# Fifteen Rounds on One Antibody: A Walk Through a Modelled Interface

Our target is a peptidase S24/S26A/S26B/S26C domain-containing protein from unclassified Gammaproteobacteria.

Target sequence: MLNLFQVSGVSMMPSYKPRQYVLSFASRNIKKDDVIVFKDSKNEKFIKRVSWVNNEKFKVQSDNKNYPSVILGKVLETKDIIGKVIFKF

Starting antibody, heavy and light variable domains: VH: EVQLVESGGGVVQPGRSLRLSCAASGFTVSDVAMHWVRQAPGKGPEWVAVIWHDGSNKHSADSVKGRFTISRDNSFNTLYLQMNSLGPEDTAVYYCARESVDDDSEVTPGSFDFWGQGTLVTVSS VL: QSVLTQPPSVSGAPGQRVTISCTGSSSNIRALDILHWYQQLPGRAPKLLIFDNNRRPSGVPDRFSGSKSGTSASLAITGLQTEDEAYYYCQSADGLNFHLVFGGGTKVTVL

Here is the predicted structure of the unmutated complex.
């Protein structure tokens, strides 16, 4: 399963810039340094780099070091992963 | 206020060409992906083509590939559709549409948050 | 190519709930992951009603809701009003080819 998303945030700059497209593959089998798309409880979508994985839990980081986010300190659940970013345009 | 105004539609004979325009205001066409979507009488919409925000990447539906070309003029904030080798199956209202951006998300799946009023193209002999 | 199937029509009395289904053609998974819904009033362009399965744009009443279960998605209209009489279309994407796909539409009639 493949999903196409337009990047609209700046949290993954310079790696992913606003208006670029990313193609994600639906997989919850993630590892550190994978770039993923995941959702929160409001079905809002985020793009982040995996910083830590343990079983069905993970943490993320932003590539933009000047972009603080509350989500970076949270333990997240793999059930909320939409997919792994496999290509950008 | 965001507006999209299509023009250039009309009645043409099969095999002829037509160029559609879409004048945008309230936003800059080079900031987002822009699309053409058509709707034949009594049918649902059919996606036609997209142009990337920078104009370097374009894609079109198989039904029009090789015949239709999407393009953009940033100086006039205008989107175009060049339609060649028109046939009766191309009869439709043609809309330009803006791809949405969800301000609450960091990535947005493709949907169309603004559409023009459309311009009718009729291909008849 | 992906095909999205909708019932051609549904109807309800004012105040009732109606639902509109959107189903992908047999096992086309790409067409069913993320769906959007549009309302088209007679003689007008489509208007985005629901995006990303269940998200409402600003200005869309909360009596419109979307849901997705497996290979099928639904649009629900509760408290049906006469101005809801329109055509409703689902839409998804084929990400590999950048192709976008619309359903054939469902006419909602308010009795």
């Amino acid at each position: 399963m493949l999903n196409l998303f337009q990047v609209s945030g700046v949290s993954m700059m310079p790696s992913y810039k606003p208006r670029q497209y990313v193609l994600s593959f639906a997989s919850r089998n993630i590892k550190k340094d994978d770039v993923i798309v995941f959702k929160d409880s409001k079905n809002e979508k985020f793009i982040k780099r995996v910083s830590w994985v343990n079983n069905e839990k993970f943490k993320v980081q932003s590539d933009n070091k000047n972009y603080p986010s509350v989500i970076l300190g949270k333990v997240l659940e793999t059930k909320d992963i939409i997919g792994k970013v496999i290509f950008k345009f | 206020e965001v507006q999209l105004v299509e023009s250039g539609g009309g009645v043409v004979q099969p095999g002829r060409s037509l160029r559609l325009s879409c004048a945008a205001s309230g936003f800059t066409v080079s900031d987002v992906a822009m699309h053409w979507v058509r709707q034949a009488p009594g049918k649902g919409p059919e996606w036609v083509a997209v142009i990337w925000h920078d104009g370097s990447n374009k894609h079109s539906a198989d039904s029009v590939k090789g015949r239709f070309t999407i393009s953009r003029d940033n100086s006039f904030n205008t989107l175009y559709l060049q339609m060649n080798s028109l046939g009766p199956e191309d009869t439709a209202v043609y809309y330009c549409a803006r791809e949405s951006v969800d301000d609450d998300s960091e990535v947005t799946p493709g949907s169309f948050d603004f559409w023009g009023q459309g311009t009718l193209v009729t291909v008849s002999s | 190519q992906s095909v999205l199937t909708q019932p051609p029509s549904v109807s309800g009395a004012p105040g009732q709930r109606v639902t509109i289904s959107c189903t992908g053609s047999s096992s086309n998974i790409r067409a069913l992951d993320i769906l959007h819904w549009y309302q088209q009033l007679p003689g007008r362009a489509p208007k985005l009603l629901i995006f990303d399965n269940n998200r409402r744009p600003s200005g869309v009443p909360d009596r419109f809701s979307g849901s997705k279960s497996g290979t099928s998605a639904s649009l629900a209209i509760t408290g049906l009003q006469t101005e809801d009489e329109a055509y409703y279309y689902c839409q998804s994407a084929d990400g590999l080819n950048f192709h976008l796909v619309f359903g054939g539409g469902t006419k909602v009639t308010v009795l």

Every structure and every verdict on binding here is computed; none is measured in an experiment.

## 1. Heavy W52F

We begin in CDR-H2 with the change W52F on the heavy chain, counting residues sequentially along each chain. It is predicted to bind better, so F52 joins the incumbent. W52 sits against the target's Y21 and F89; F52 keeps both and adds L4. Nearby, heavy D31 and A33 gain backbone hydrogen bonds to target Q6 and Y21, while heavy H53 loses its bond to the backbone of R19. Phenylalanine probably suits this patch because it is aromatic and wholly nonpolar.

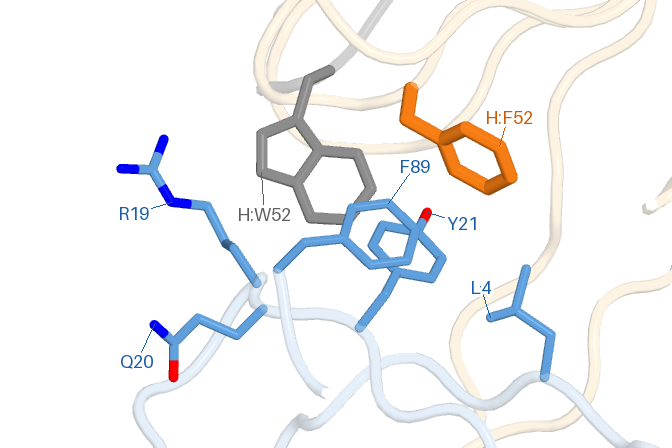
Heavy W52F, with the old side chain in gray, the new one in orange and target residues L4, R19, Q20, Y21 and F89 in blue. Dashes in these pictures mark polar contacts in a single prediction; the text follows the consensus of the predictions, so the two can differ.

## 2. Heavy V107E

Now CDR-H3, and the change V107E on the heavy chain. It is predicted to be severely damaging, and the incumbent stays. V107 nestles among the target's F5, V7, V37, K45 and I47. With E107 the model no longer places the complex confidently, so we can't read new contacts. The likely problem is a charged group facing a mostly greasy pocket.

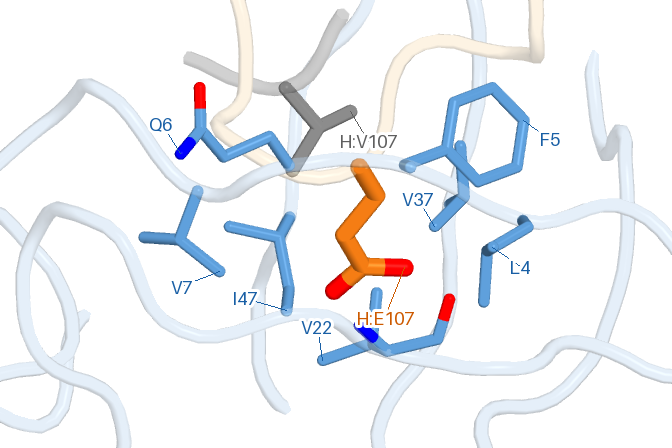
Heavy V107E laid onto the earlier design's pose, with target residues L4, F5, Q6, V7, V22, V37 and I47.

## 3. Light I34V

Over to the light chain and CDR-L1, where the change is I34V. The variant is predicted to bind worse, and we keep the incumbent. I34 rests on the target's F5; V34 holds no lasting contact with the target. Valine is slightly smaller, so it may simply fall short. Heavy D104 also loses its contact with target E44.

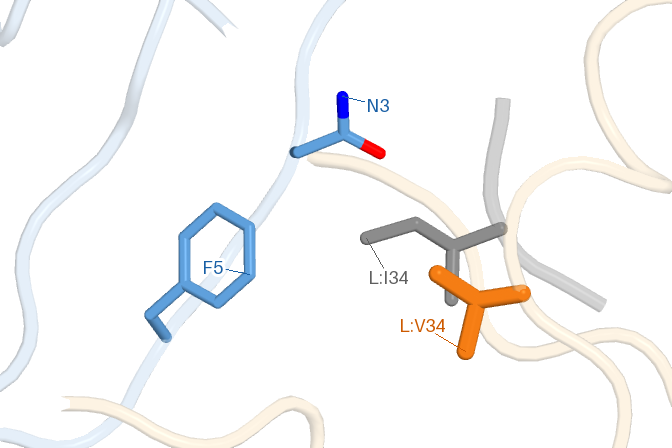
Light I34V, with target residues N3 and F5.

## 4. Heavy S105K

Back in CDR-H3, this round tries S105K on the heavy chain. The modelled interface deteriorates sharply, and the change is dropped. S105 makes a backbone hydrogen bond to target S8, while its side chain bonds to the backbone of K45. K105 keeps the first, loses the second and leans on E44 instead. Next door, heavy E106 loses its backbone pairing with K45. A plausible reason is size: the long lysine replaces a small residue in a close-fitting stretch, and meeting an oppositely charged glutamate doesn't make up for it.

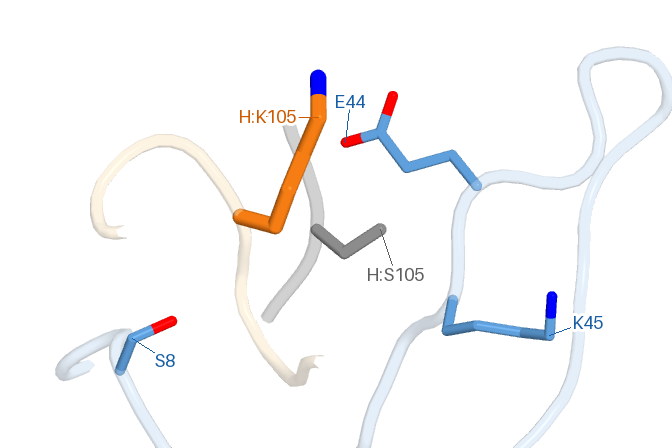
Heavy S105K, with target residues S8, E44 and K45.

## 5. Light D33N

In CDR-L1 again, the light chain takes the change D33N. It is predicted to impair binding, and the incumbent holds. D33 hydrogen-bonds to the target's N3. N33 still touches N3, and M1 as well, but that bond is gone. Across the interface, heavy D31 loses its backbone bond to Q6, and heavy H53 lets go of Y21 and F89. Asparagine is close to aspartate in size but uncharged, so the missing charge may matter here.

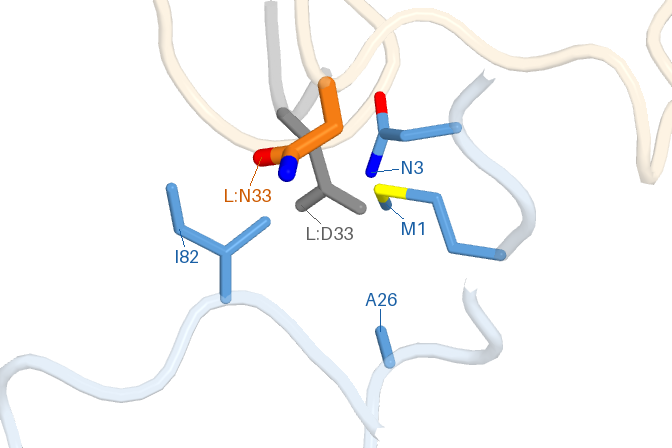
Light D33N, with target residues M1, N3, A26 and I82.

## 6. Heavy V107Y

We return to heavy position 107 with V107Y. This, too, is predicted to bind far worse, and V107 remains. The valine's neighbors are still the target's F5, V7, V37, K45 and I47, and once more the model offers no trustworthy placement for the variant. Tyrosine is much bulkier than valine and carries a polar hydroxyl; either could be at odds with this pocket.

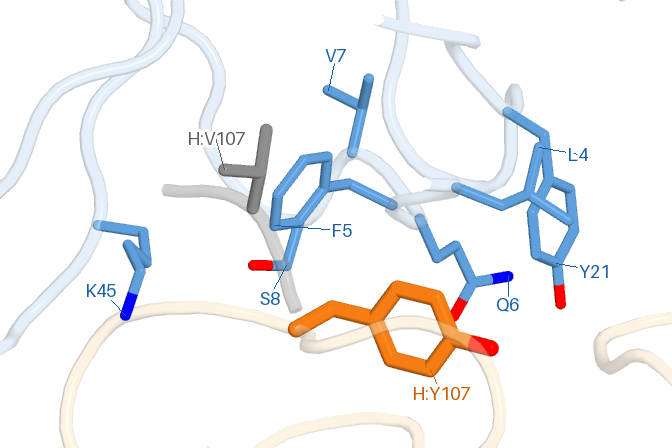
Heavy V107Y laid onto the earlier design's pose, with target residues L4, F5, Q6, V7, S8, Y21 and K45.

## 7. Light R30N

The next change is R30N, in CDR-L1 of the light chain. It is predicted to be advantageous, and N30 joins F52 in the incumbent. Curiously, the direct contact shrinks: R30 lies against the target's M1, whereas N30 only grazes it. Elsewhere, heavy V107 picks up a contact with target Q6. These contacts don't really explain the gain, so we leave the cause open.

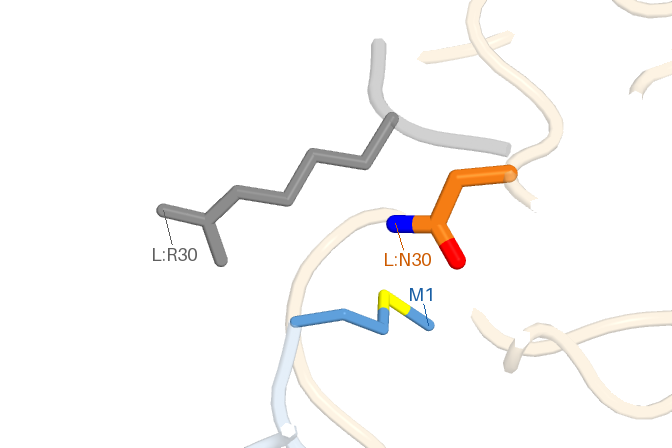
Light R30N, with the old binder laid onto the new pose and target residue M1.

## 8. Light F98A

In CDR-L3, the light chain changes F98A. The modelled interface deteriorates badly, and F98 stays. Its ring covers the target's L4 and F89; A98 keeps no stable contact with the target. Light R55 also loses its packing against N43. Alanine is probably too small to cover the nonpolar surface that phenylalanine fills.

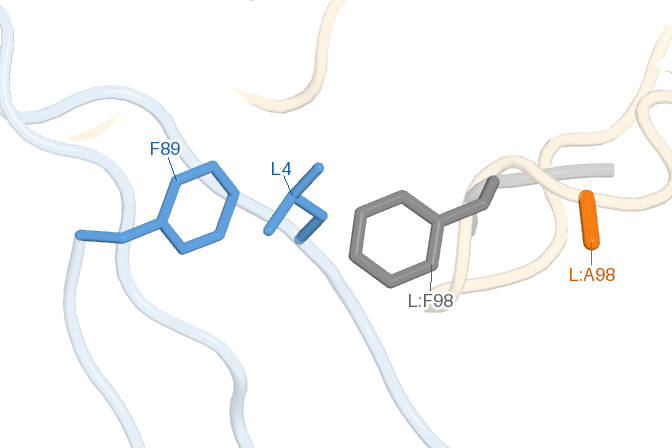
Light F98A, with target residues L4 and F89.

## 9. Light I29P

This round puts a proline in CDR-L1, with the change I29P on the light chain. It is predicted to be tolerated, with no real difference from the incumbent, which we keep. Neither I29 nor P29 has a stable contact with the target, so the flat result fits a position outside the direct interface.

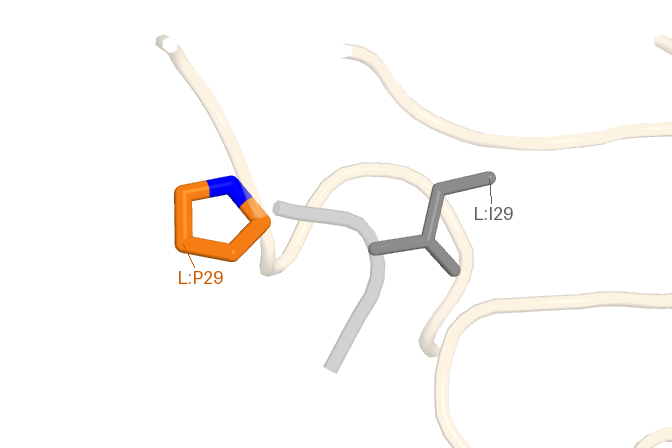
Light I29P, with no target residue close enough to be drawn.

## 10. Heavy S105W

Heavy position 105 comes up again, this time as S105W. It is predicted to be severely damaging, and the incumbent is unchanged. W105 keeps the backbone hydrogen bond to target S8 and lies against E44 and K45, but the serine side chain's bond to the K45 backbone is lost. Heavy D104 loses touch with E44, and heavy H53 with F89. Like lysine before it, tryptophan is far larger than serine, so bulk is the reason that would fit both.

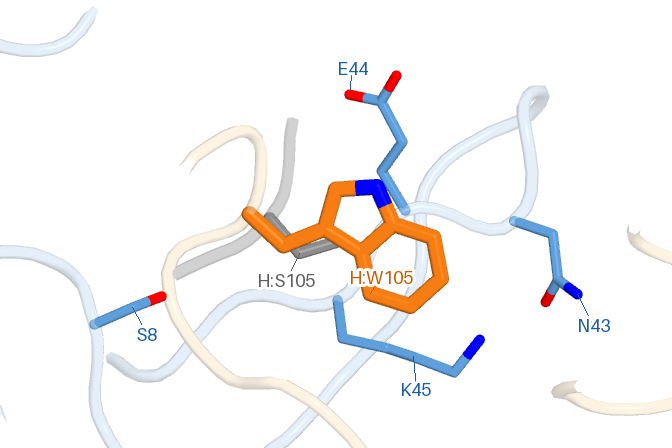
Heavy S105W, with target residues S8, N43, E44 and K45.

## 11. Heavy F52P

Now the F52 we carried forward is itself replaced, by F52P on the heavy chain. The variant is predicted to bind far worse, and F52 stays. The phenylalanine covers target L4, Y21 and F89; P52 only brushes Y21. The backbone bonds from heavy D31 to Q6 and from A33 to Y21 disappear, though heavy E99 and light D33 gain bonds to Y21 and N3. Proline is nonpolar too, but it lacks the aromatic ring, which seems to be what counts here.

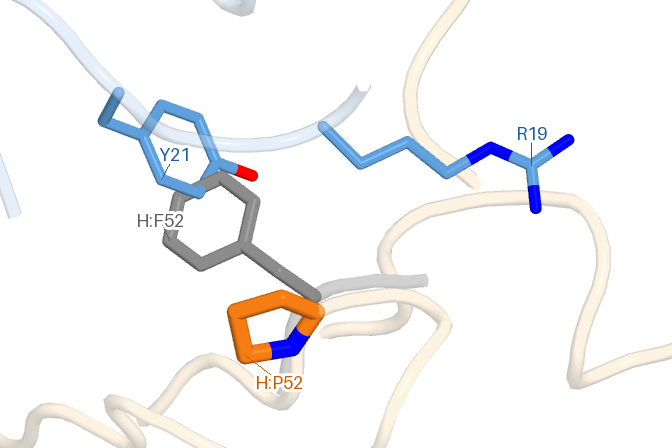
Heavy F52P, with the old binder laid onto the new pose and target residues R19 and Y21.

## 12. Heavy V32W

In CDR-H1, the heavy chain takes V32W, a large step up in size. Predicted binding is essentially level, so the incumbent stays. V32 has only slight contact with target Q6 and Y21, and W32 only slight contact with Q6 and R19. Heavy D31 loses its salt bridge with R19, while heavy E106 gains a contact with G9. An edge position like this probably has room for either side chain.

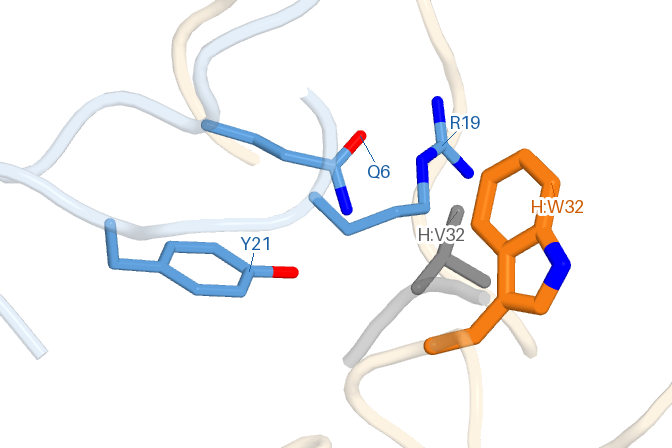
Heavy V32W, with target residues Q6, R19 and Y21.

## 13. Light R55P

The light chain's CDR-L2 now changes, with R55P. It is predicted to impair binding heavily, and R55 is retained. The arginine side chain hydrogen-bonds to the backbone of target N43 and packs against that residue; P55 hardly meets it. Light D52 loses its own backbone bond to N43 as well. Proline's side chain can't form the hydrogen bond that arginine supplies, a likely part of the cost.

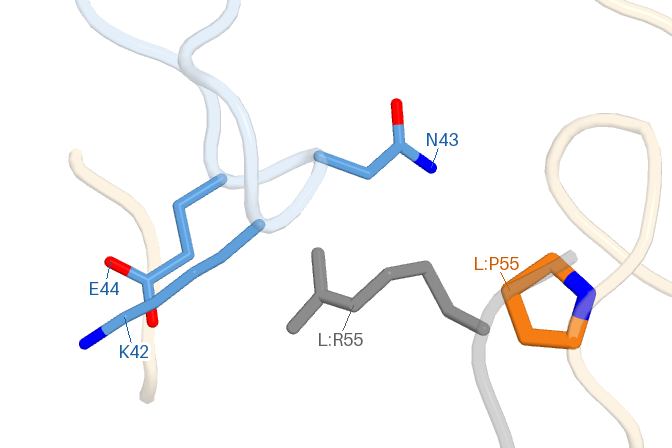
Light R55P, with target residues K42, N43 and E44.

## 14. Heavy P109A

At the far end of the CDR-H3 contacts, the heavy chain changes P109A. This is predicted to be neutral, and the incumbent carries on. Both P109 and A109 rest on the target's F5, so a small nonpolar side chain appears to be enough. Heavy E99 gains a bond to Y21, and heavy V107 loses its contact with Q6.

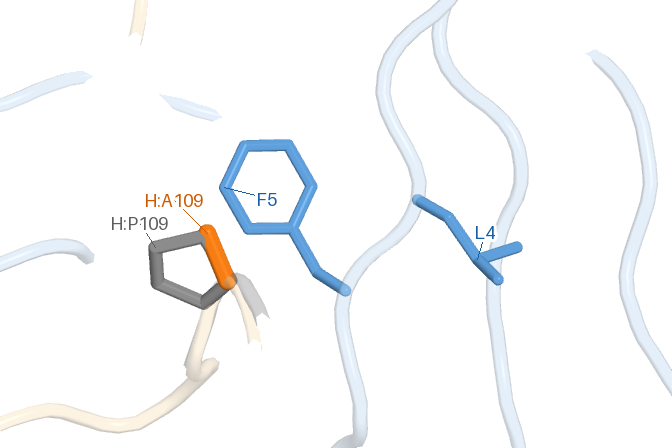
Heavy P109A, with target residues L4 and F5.

## 15. Heavy V107Q

Heavy position 107 is tested with V107Q. The modelled interface deteriorates drastically, and V107 keeps its place. In the incumbent it touches target F5, Q6, V7, V37, K45 and I47; with Q107, the model again can't settle on a pose. Glutamine is uncharged, so charge alone can't account for the failures here. Polarity may be enough to spoil the fit.

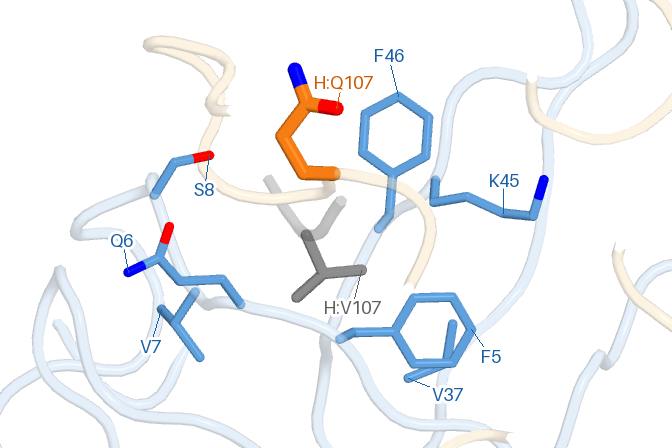
Heavy V107Q laid onto the earlier design's pose, with target residues F5, Q6, V7, S8, V37, K45 and F46.

## The design we end with

The best design is the one from round 7, carrying heavy W52F and light R30N. It is predicted to bind far better than the starting antibody.

Final antibody, heavy and light variable domains: VH: EVQLVESGGGVVQPGRSLRLSCAASGFTVSDVAMHWVRQAPGKGPEWVAVIFHDGSNKHSADSVKGRFTISRDNSFNTLYLQMNSLGPEDTAVYYCARESVDDDSEVTPGSFDFWGQGTLVTVSS VL: QSVLTQPPSVSGAPGQRVTISCTGSSSNINALDILHWYQQLPGRAPKLLIFDNNRRPSGVPDRFSGSKSGTSASLAITGLQTEDEAYYYCQSADGLNFHLVFGGGTKVTVL

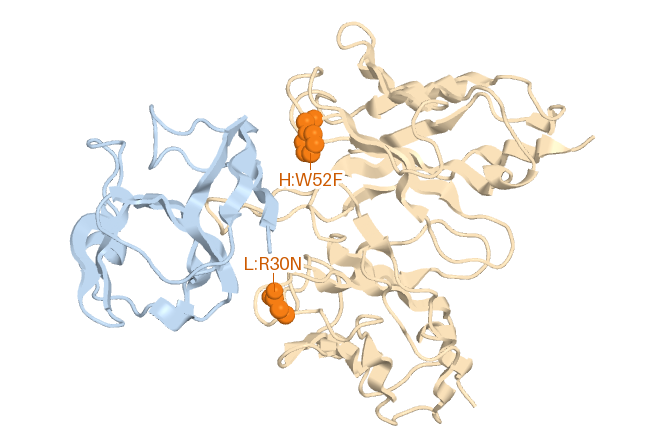
The whole final complex, target in pale blue and binder in pale orange, with the side chains that differ from the start as orange spheres.

## What this target wants from a binder

The predictions favor a nonpolar core with well-placed polar contacts around it. At heavy 107, keep valine: glutamate, glutamine and tyrosine all fail in the pocket around target F5, V7, V37 and I47, so avoid polar groups there and be wary of bulk. Over L4, Y21 and F89, the predictions favor aromatic rings: phenylalanine ahead of tryptophan at heavy 52, with proline poor, and phenylalanine well ahead of alanine at light 98. Light 34 prefers isoleucine to the smaller valine.

Heavy 105 wants a small serine that can bond to the K45 backbone; both large replacements fail. Light 55 favors arginine, which holds N43, over proline, and light 33 favors aspartate over asparagine. Heavy E106 makes many contacts, including a salt bridge with K48, but no round changes it, so its importance is only suggested.

Heavy 32, heavy 109 and light 29 tolerate the single change tried at each. Light 30 prefers asparagine to arginine, for reasons the contacts leave unclear.